A lysine on a helix near the C-terminus of an alphaproteobacterial rhodanese sits at the centre of the site studied here. The binder is an antibody Fv. Nothing was measured at the bench: every structure and outcome below is a computational prediction.

Target sequence: MGQKTLKEMLKEANSSIQSINPNKAIDLVGNNEFIFIDLRDKSELLKSGKIPGAMSCPRGMLEFFIDSKSPYHKEIFSQKKNFIFYCASGFRSALGTQTASIMGVSKVSNLSGGFSEWVKSGGAVEQIK

Starting Fv: VH: QVQLQQSGAELVRPGTSVKISCKASGYDFTTRAMGWVKQRPGHGLEWIGDIILLLGKINYNEKFKGKATLTADTSSSTAYMQLSSLTSEDSAVYFCATQKRGKIYWGQGTTLTVSS VL: DIQMTQSSSSFSVSLGDRTTITCKASEDILGSLAWFQQKPGNAPRLLISGATTLQTGVPSRFSGSGSGKDYTLSITSLQTEDVATYYCQQYFGSSYTFGGGTKLEIK

Co-folded model of the target and the binder:
């Protein structure tokens, strides 16, 4: 029996979503029109920090945070802002970006290479206490 | 100012090992990555790997797995690259490099000569 | 690892002309591509990242384009200081690779 693979899902996601490279995204920190969304597990943020000002929205809860009818809804997703989703390497967030687009979040982009490439590119890091 | 100071030139015999250092200053060493690049005349640039201290992660070009070992010492803000089982093919200039705000800063290069 | 191929090892081009240098990846790299310039005796200089983003201090006669597997560096109005070797580099995965380089000469 064949199964749909992670590679196939990532290819489909990347064909339909917008992506931004860290070299462009670095200059968007502190810009009120852009919101970084960290899809990593909270333990990852505690260990490594995050992009400054990023909101923690673990991938496993993302749909519940987006849906306006969910008791877990986060009002930020109702705003007309530019969302930049990221995870460690950009793969979980590619799938999350696709999901958010399907759910009607109008301006969402995936950070290519994730937090790893952000750090390699010399992006600023905010530590969590 | 970001500065990367590499150790001096090395002349070594085949079959030995060498450890090249790259001392960083002017930034928070622990929040960045240090990359390593090899250059031989006629062979262009080759990325060897990088070490990302913040993430506890090391990445290698497959070609250099088993040849290069990347380490770092946070107390001295120094990255190291050890090259093992040296051959004449390892004779090259080796650069360390890091980025800050998307700009790349290079070490001055370390010339390695492997000679019998 | 993803292979990067630069089809020409060298070009001879007249001052003031436009030239293009091409780079092909063995698989889709989703725009995670950089262009470097290197002159003899110097460390490489980053010109373009993200396939299209010009780095600060790089003259506007340089531009990058492409997507998927196929990428191009363009230099308009070639100047004498542009004589150098140009490398592409993919940084899509955790393992980076350079192209073989293209040497640009003035005829």
């Amino acid at each position: 029996m064949g199964q749909k693979t992670l590679k196939e899902m990532l290819k489909e996601a990347n064909s339909s979503i917008q992506s931004i490279n860290p070299n462009k995204a670095i200059d968007l920190v502190g810009n009120n029109e852009f919101i970084f969304i960290d899809l990593r597990d909270k333990s990852e943020l505690l260990k490594s920090g995050k992009i400054p000002g990023a909101m923690s929205c673990p991938r496993g809860m993302l749909e519940f945070f987006i849906d306006s009818k969910s008791p877990y809804h986060k009002e930020i997703f109702s705003q007309k802002k530019n969302f930049i989703f990221y995870c460690a390497s950009g793969f979980r967030s590619a799938l999350g970006t696709q999901t958010a687009s399907i759910m009607g979040v109008s301006k969402v982009s995936n950070l290519s290479g994730g937090f790893s490439e952000w750090v390699k590119s010399g992006g600023a890091v905010e530590q969590i206490k | 100012q970001v500065q990367l100071q590499q150790s001096g030139a090395e002349l070594v015999r085949p079959g030995t090992s060498v450890k090249i250092s790259c001392k960083a200053s002017g930034y928070d060493f622990t929040t960045r990555a240090m990359g390593w690049v090899k250059q031989r005349p006629g062979h262009g640039l080759e990325w060897i790997g990088d070490i990302i201290l913040l993430l506890g992660k090391i990445n290698y070009n497959e070609k250099f797995k088993g040849k290069a070992t990347l380490t770092a010492d946070t107390s001295s803000s120094t990255a190291y690259m050890q090259l093992s089982s040296l051959t004449s093919e390892d004779s090259a200039v080796y650069f360390c490099a890091t980025q800050k705000r998307g700009k790349i800063y290079w070490g001055q290069g370390t010339t390695l000569t492997v000679s019998s | 690892d993803i292979q990067m191929t630069q089809s020409s090892s060298s070009f001879s081009v007249s001052l003031g002309d436009r030239t293009t240098i091409t780079c092909k990846a063995s698989e889709d790299i989703l725009g995670s591509l950089a262009w470097f310039q290197q002159k003899p005796g110097n460390a490489p200089r980053l010109l373009i990242s993200g396939a299209t983003t010009l780095q600060t201090g790089v003259p506007s006669r340089f531009s990058g384009s492409g997507s998927g597997k196929d990428y191009t560096l363009s230099i308009t109005s070639l100047q004498t200081e542009d004589v150098a070797t140009y490398y592409c580099q993919q940084y899509f995965g955790s393992s980076y690779t350079f192209g073989g380089g293209t040497k640009l000469e003035i005829k």

Heavy- and light-chain residues carry the prefixes H: and L:, target residues carry none, and numbering runs sequentially along each chain. At the start, that lysine, K120, forms a salt bridge with H:D50 and a hydrogen bond with L:Y96. Each step alters the parent sequence, meaning the best design so far.

What happens when H:L55→D in CDR-H2 joins L:Q55→R and L:Y91→R? The step is predicted to be strongly deleterious. In the parent, H:L55 lies against F115 and S116, L:Y91 rests on E117, and L:Q55 grazes N23. The variant cannot be placed reliably on the target. Arginine might seem a natural partner for E117, but aspartate suits an aromatic neighbour poorly, and the three effects cannot be separated.

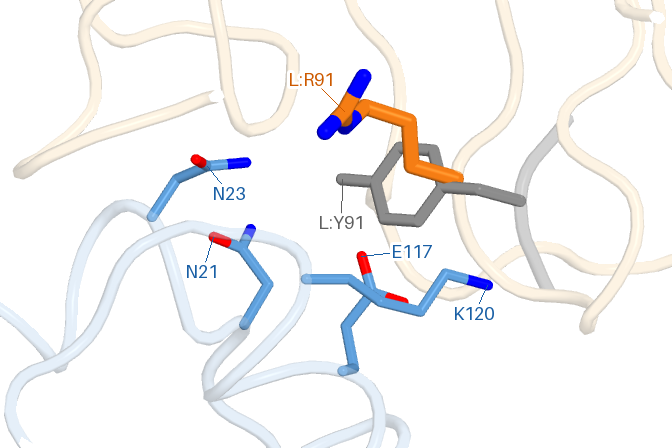
L:Y91→R near N21, N23, E117 and K120, with the old side chain gray, the new one orange and target residues blue. In every panel, a dashed line is a polar contact in that particular model; some don't hold up in repeat predictions, and the text doesn't count them.

How do H:L54→M, L:Y91→D and L:S94→G fare together? They come out far behind in the prediction, with no dependable binding geometry. H:L54 normally nestles among F115, V119 and V125, while L:S94 only brushes K120. Methionine stays hydrophobic but is more flexible, and aspartate brings a like charge toward E117; either could contribute.

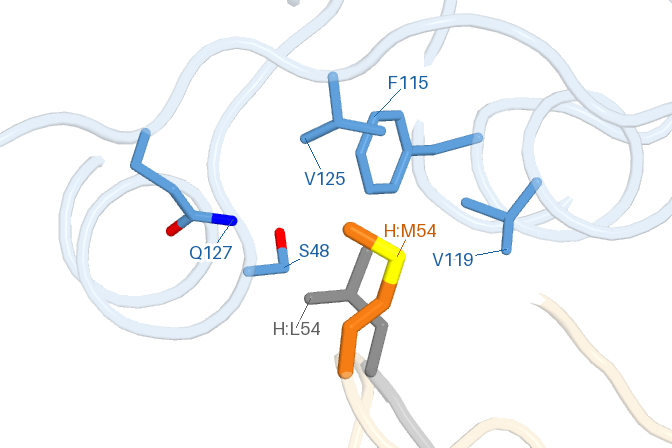
H:L54→M with S48, F115, V119, V125 and Q127.

What about H:L55→T and H:N59→E in CDR-H2, with H:K100→L in CDR-H3? This is expected to hurt badly. H:N59 has only slight contact with K120, and H:K100 with S121 and G122. The variant's placement is uncertain, but the shorter, more polar threonine may cover F115 less well than leucine does.

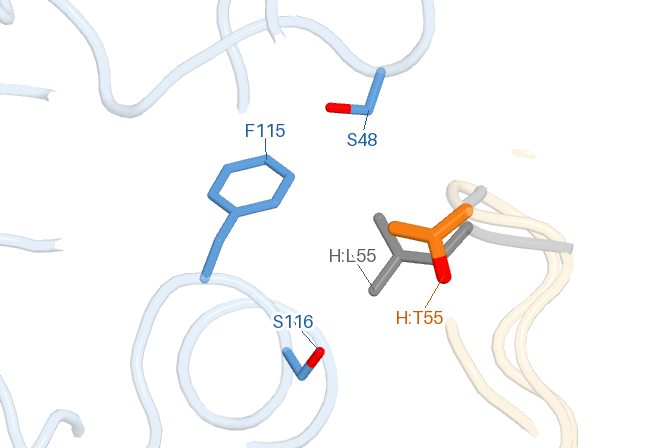
H:L55→T beside S48, F115 and S116.

What follows from H:D28→T, H:K100→Y and L:S95→P? The prediction puts this design far behind and leaves its position unresolved. Neither H:D28 nor L:S95 touches the target consistently, and H:K100 hardly does, so the contacts offer little explanation. Proline could reshape CDR-L3, or tyrosine could crowd CDR-H3.

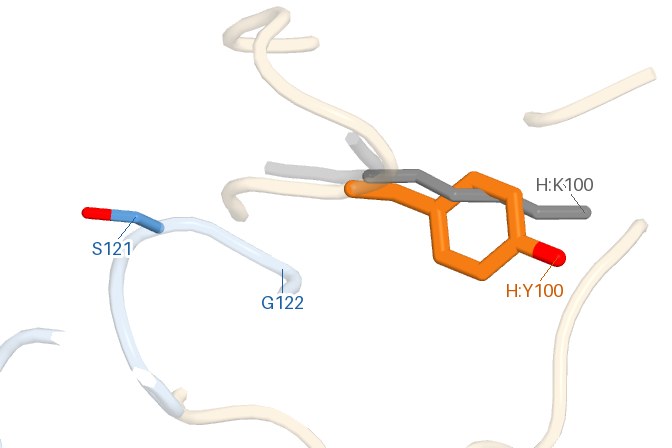
H:K100→Y near S121 and G122, with the variant laid onto the parent's pose.

Now take L:S32→R alone, in CDR-L1: what does it do? It is predicted to be highly deleterious. The serine sits in light contact with N21 and S112, and with arginine no convincing complex emerges. The likely reading is that this spot cannot accommodate a long, charged side chain.

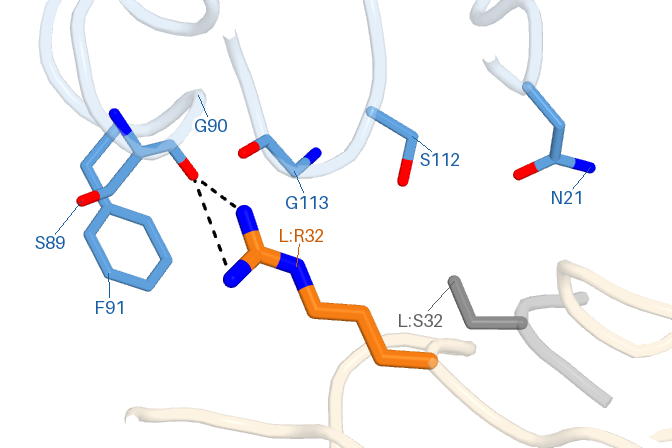
L:S32→R among N21, S89, F91 and S112.

And H:L54→N by itself, in CDR-H2? This change is expected to hurt severely. Leucine fills the nonpolar patch of F115, V119 and V125, whereas the asparagine variant finds no reliable fit. The two side chains are similar in size, which suggests that the patch needs hydrophobic character: an amide would shed water there with little in return.

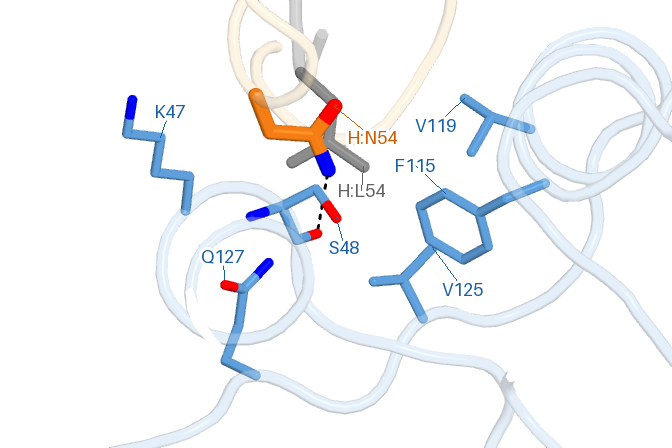
H:L54→N facing S48, F115, V119 and V125.

Where do H:I52→V, H:N59→G and L:T53→D lead? The design comes out behind in the prediction. Valine, one carbon shorter, keeps isoleucine's contact with K120 but loses V119, and glycine gives up a faint touch on K120. In CDR-L2, the aspartate stays against K24 and adds a hydrogen bond to N23. L:Y96 also stops leaning on K120, so thinner packing around the lysine may outweigh the new bond.

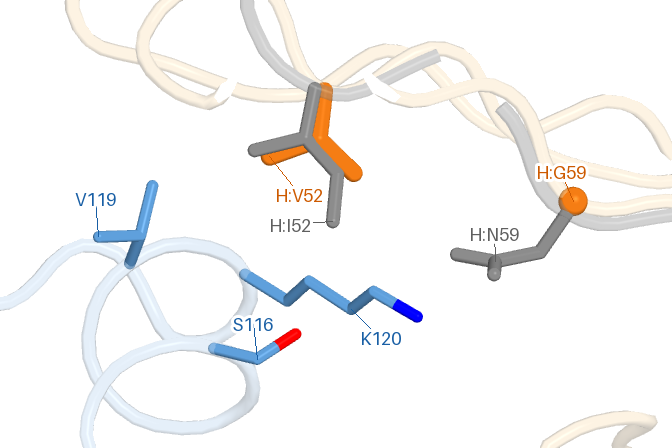
H:I52→V and H:N59→G next to S116, V119 and K120.

What does L:S94→G do alone, in CDR-L3? It is predicted to be strongly beneficial. Where serine merely brushes K120, glycine hydrogen-bonds to it through the backbone. Removing the side chain plausibly lets the loop settle against the lysine. This change was also in the second step, where its companions apparently masked its value. It now enters the parent sequence.

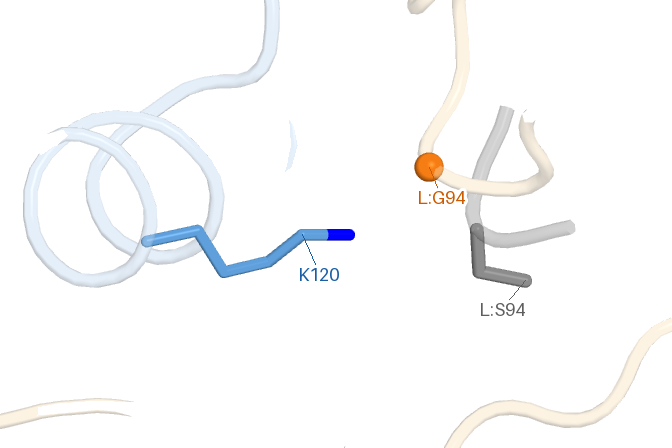
L:S94→G beside K120.

How does the new parent respond to H:K57→T, H:I104→A and L:G94→D? The combination is expected to hurt greatly. Although aspartate could in principle pair with K120, it makes no lasting target contact, and the backbone hydrogen bond disappears. H:K57's slight touch on S116 goes too, while position H:104 stays off the target. H:Q99 also loses its packing with K120, and L:Y96 with E117, suggesting a loosened centre.

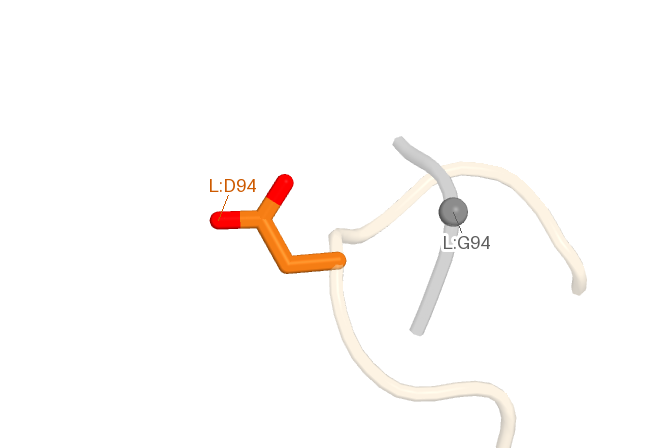
L:G94→D with the old binder laid onto the new pose, where no target residue is close enough to be drawn.

What is the effect of H:G102→F, L:S32→I and L:F92→Y? A large deleterious effect is predicted. In the current parent, H:G102 bonds backbone to backbone with S121, L:S32 hydrogen-bonds to N21, and L:F92 makes no regular contact. The variant has no trustworthy placement. Isoleucine cannot replace the serine's hydroxyl, and phenylalanine may obstruct the close approach of the two backbones.

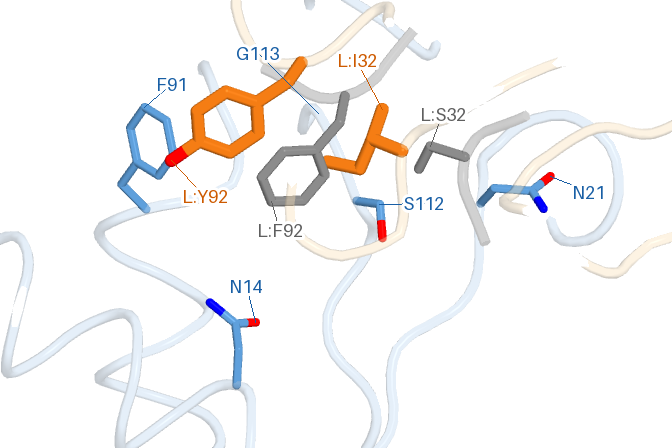
L:S32→I and L:F92→Y near N14, N21, F91 and S112.

Suppose H:T31→P, L:G31→E and L:Y96→K are combined: what then? The design falls far behind in the prediction, and how it would sit is unclear. H:T31 only skims V119, but L:G31 makes a backbone hydrogen bond to N21, and L:Y96 both touches and hydrogen-bonds to E117 and K120. Lysine there removes the ring and puts a positive charge beside K120, one plausible cause among three.

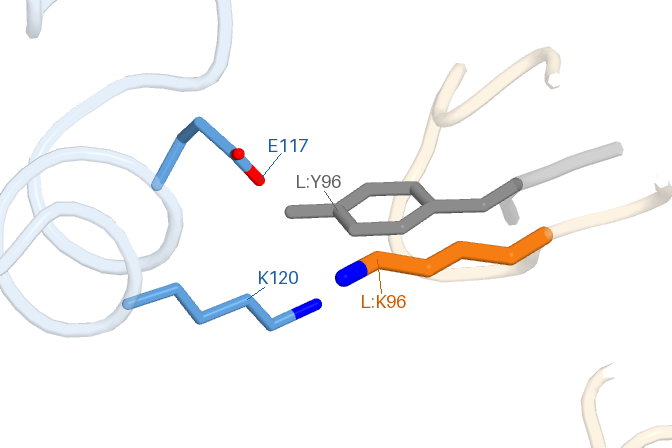
L:Y96→K next to E117 and K120.

What comes of H:T31→L alone, in CDR-H1? It is predicted to be neutral. Leucine keeps the faint contact with V119 and adds an equally faint one with Q127, probably burying too little surface to matter. The parent sequence stays as it is.

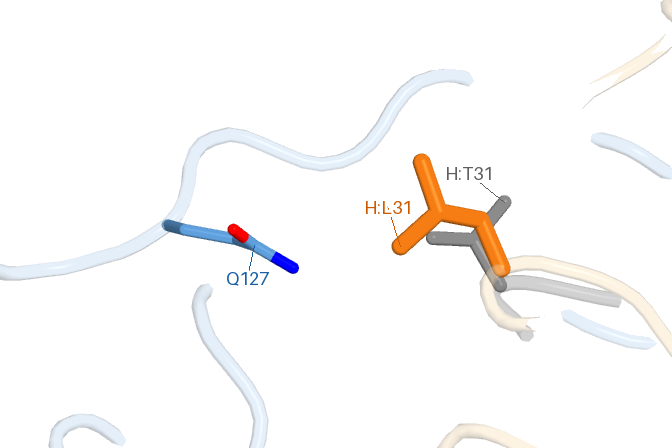
H:T31→L near Q127.

What if H:T31→L is accompanied by H:Q99→R in CDR-H3 and L:Y91→Q in CDR-L3? The trio is expected to help. Arginine retains glutamine's contacts with K120 and S121 and reaches N23 with a hydrogen bond. Meanwhile, position L:91 gives up its own hydrogen bond to N23 and its packing with E117, now only grazing both. The leucine behaves as it did alone, so the gain probably involves the other two changes, though neither is isolated. All three are carried forward.

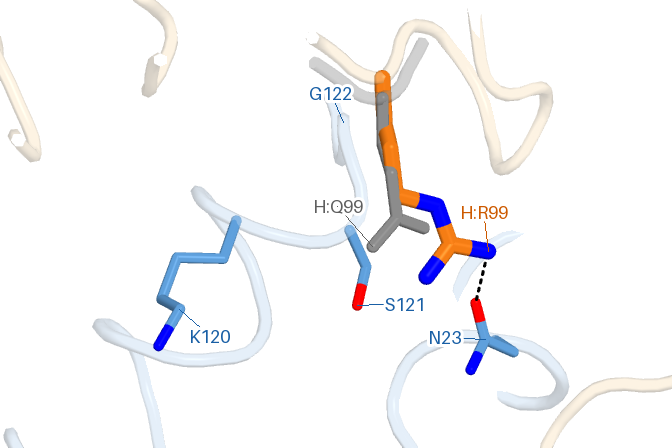
H:Q99→R with N23, K120, S121 and G122.

How do H:L55→F, the framework change L:S49→Y and L:G94→Q perform? They come out far behind in the prediction. Phenylalanine adds S48 and V119 to leucine's contacts, but H:I52 and H:L54 both lose V119, and L:L30 loses N14. The ring may be displacing its neighbours. Tyrosine lies against N23 as serine did, and glutamine preserves the backbone bond to K120, so that bond does not strictly require glycine.

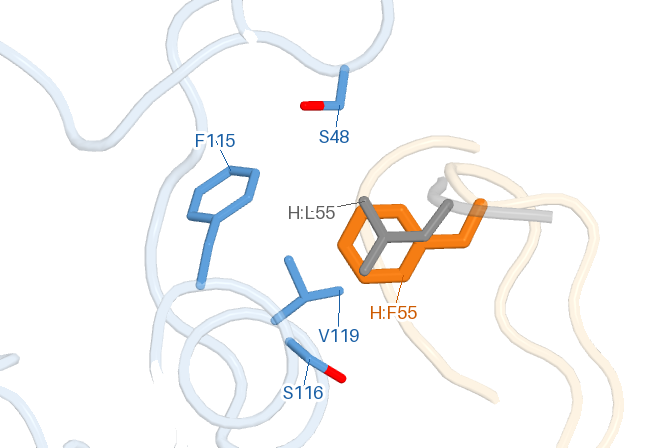
H:L55→F against S48, F115, S116 and V119.

What results from H:R32→T, H:R99→K and H:G102→T? These changes are predicted to be markedly deleterious. H:R32 lies over G122 and hydrogen-bonds to the backbone of G122 and G123; threonine loses all of this and just brushes V119. Lysine at H:99 keeps N23 and S121 but lets go of K120. Threonine at H:102 keeps the S121 backbone bond and gains contact with N23. The lost arginine contacts are the likeliest explanation.

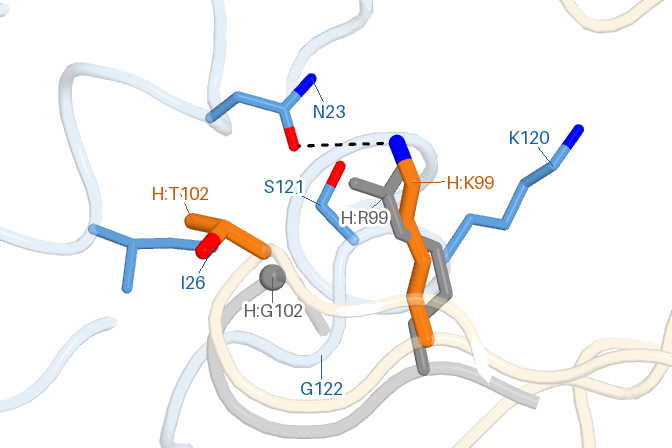
H:R99→K and H:G102→T near N23, I26, K120, S121 and G122.

The best design overall carries L:S94→G, H:T31→L, H:Q99→R and L:Y91→Q. It comes out far ahead of the start in the prediction, with a confidently modelled interface.

Final Fv: VH: QVQLQQSGAELVRPGTSVKISCKASGYDFTLRAMGWVKQRPGHGLEWIGDIILLLGKINYNEKFKGKATLTADTSSSTAYMQLSSLTSEDSAVYFCATRKRGKIYWGQGTTLTVSS VL: DIQMTQSSSSFSVSLGDRTTITCKASEDILGSLAWFQQKPGNAPRLLISGATTLQTGVPSRFSGSGSGKDYTLSITSLQTEDVATYYCQQQFGGSYTFGGGTKLEIK

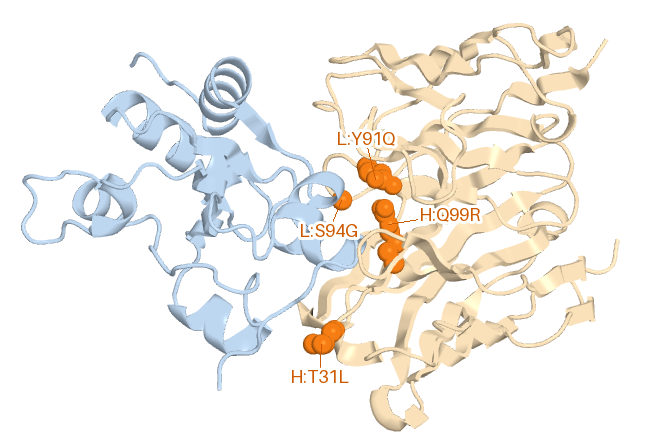
The whole final complex, with the target pale blue, the binder pale orange and side chains that differ from the start as orange spheres.

What does this target want from a binder? The predictions favor enclosing K120, with an acid at H:D50, packing from H:A33 and H:I52, a glycine backbone at L:G94, and a tyrosine at L:Y96 that also bonds to E117. They favor aliphatic side chains, H:L54 and H:L55, over the patch of F115, V119 and V125. The stretch from S121 to G123 is held through its backbone, by H:R32 and the main chain of H:R101 and H:G102. N21 suits the small, polar L:S32, and N23 accepts the long reach of H:R99.

The clearest things to avoid are a polar amide at H:54 and a large, charged residue at L:32. On weaker evidence from combined changes, the predictions also disfavor charge at L:91, L:94 or L:96, replacing H:L55, and shortening the heavy-chain arginines at H:32 and H:99.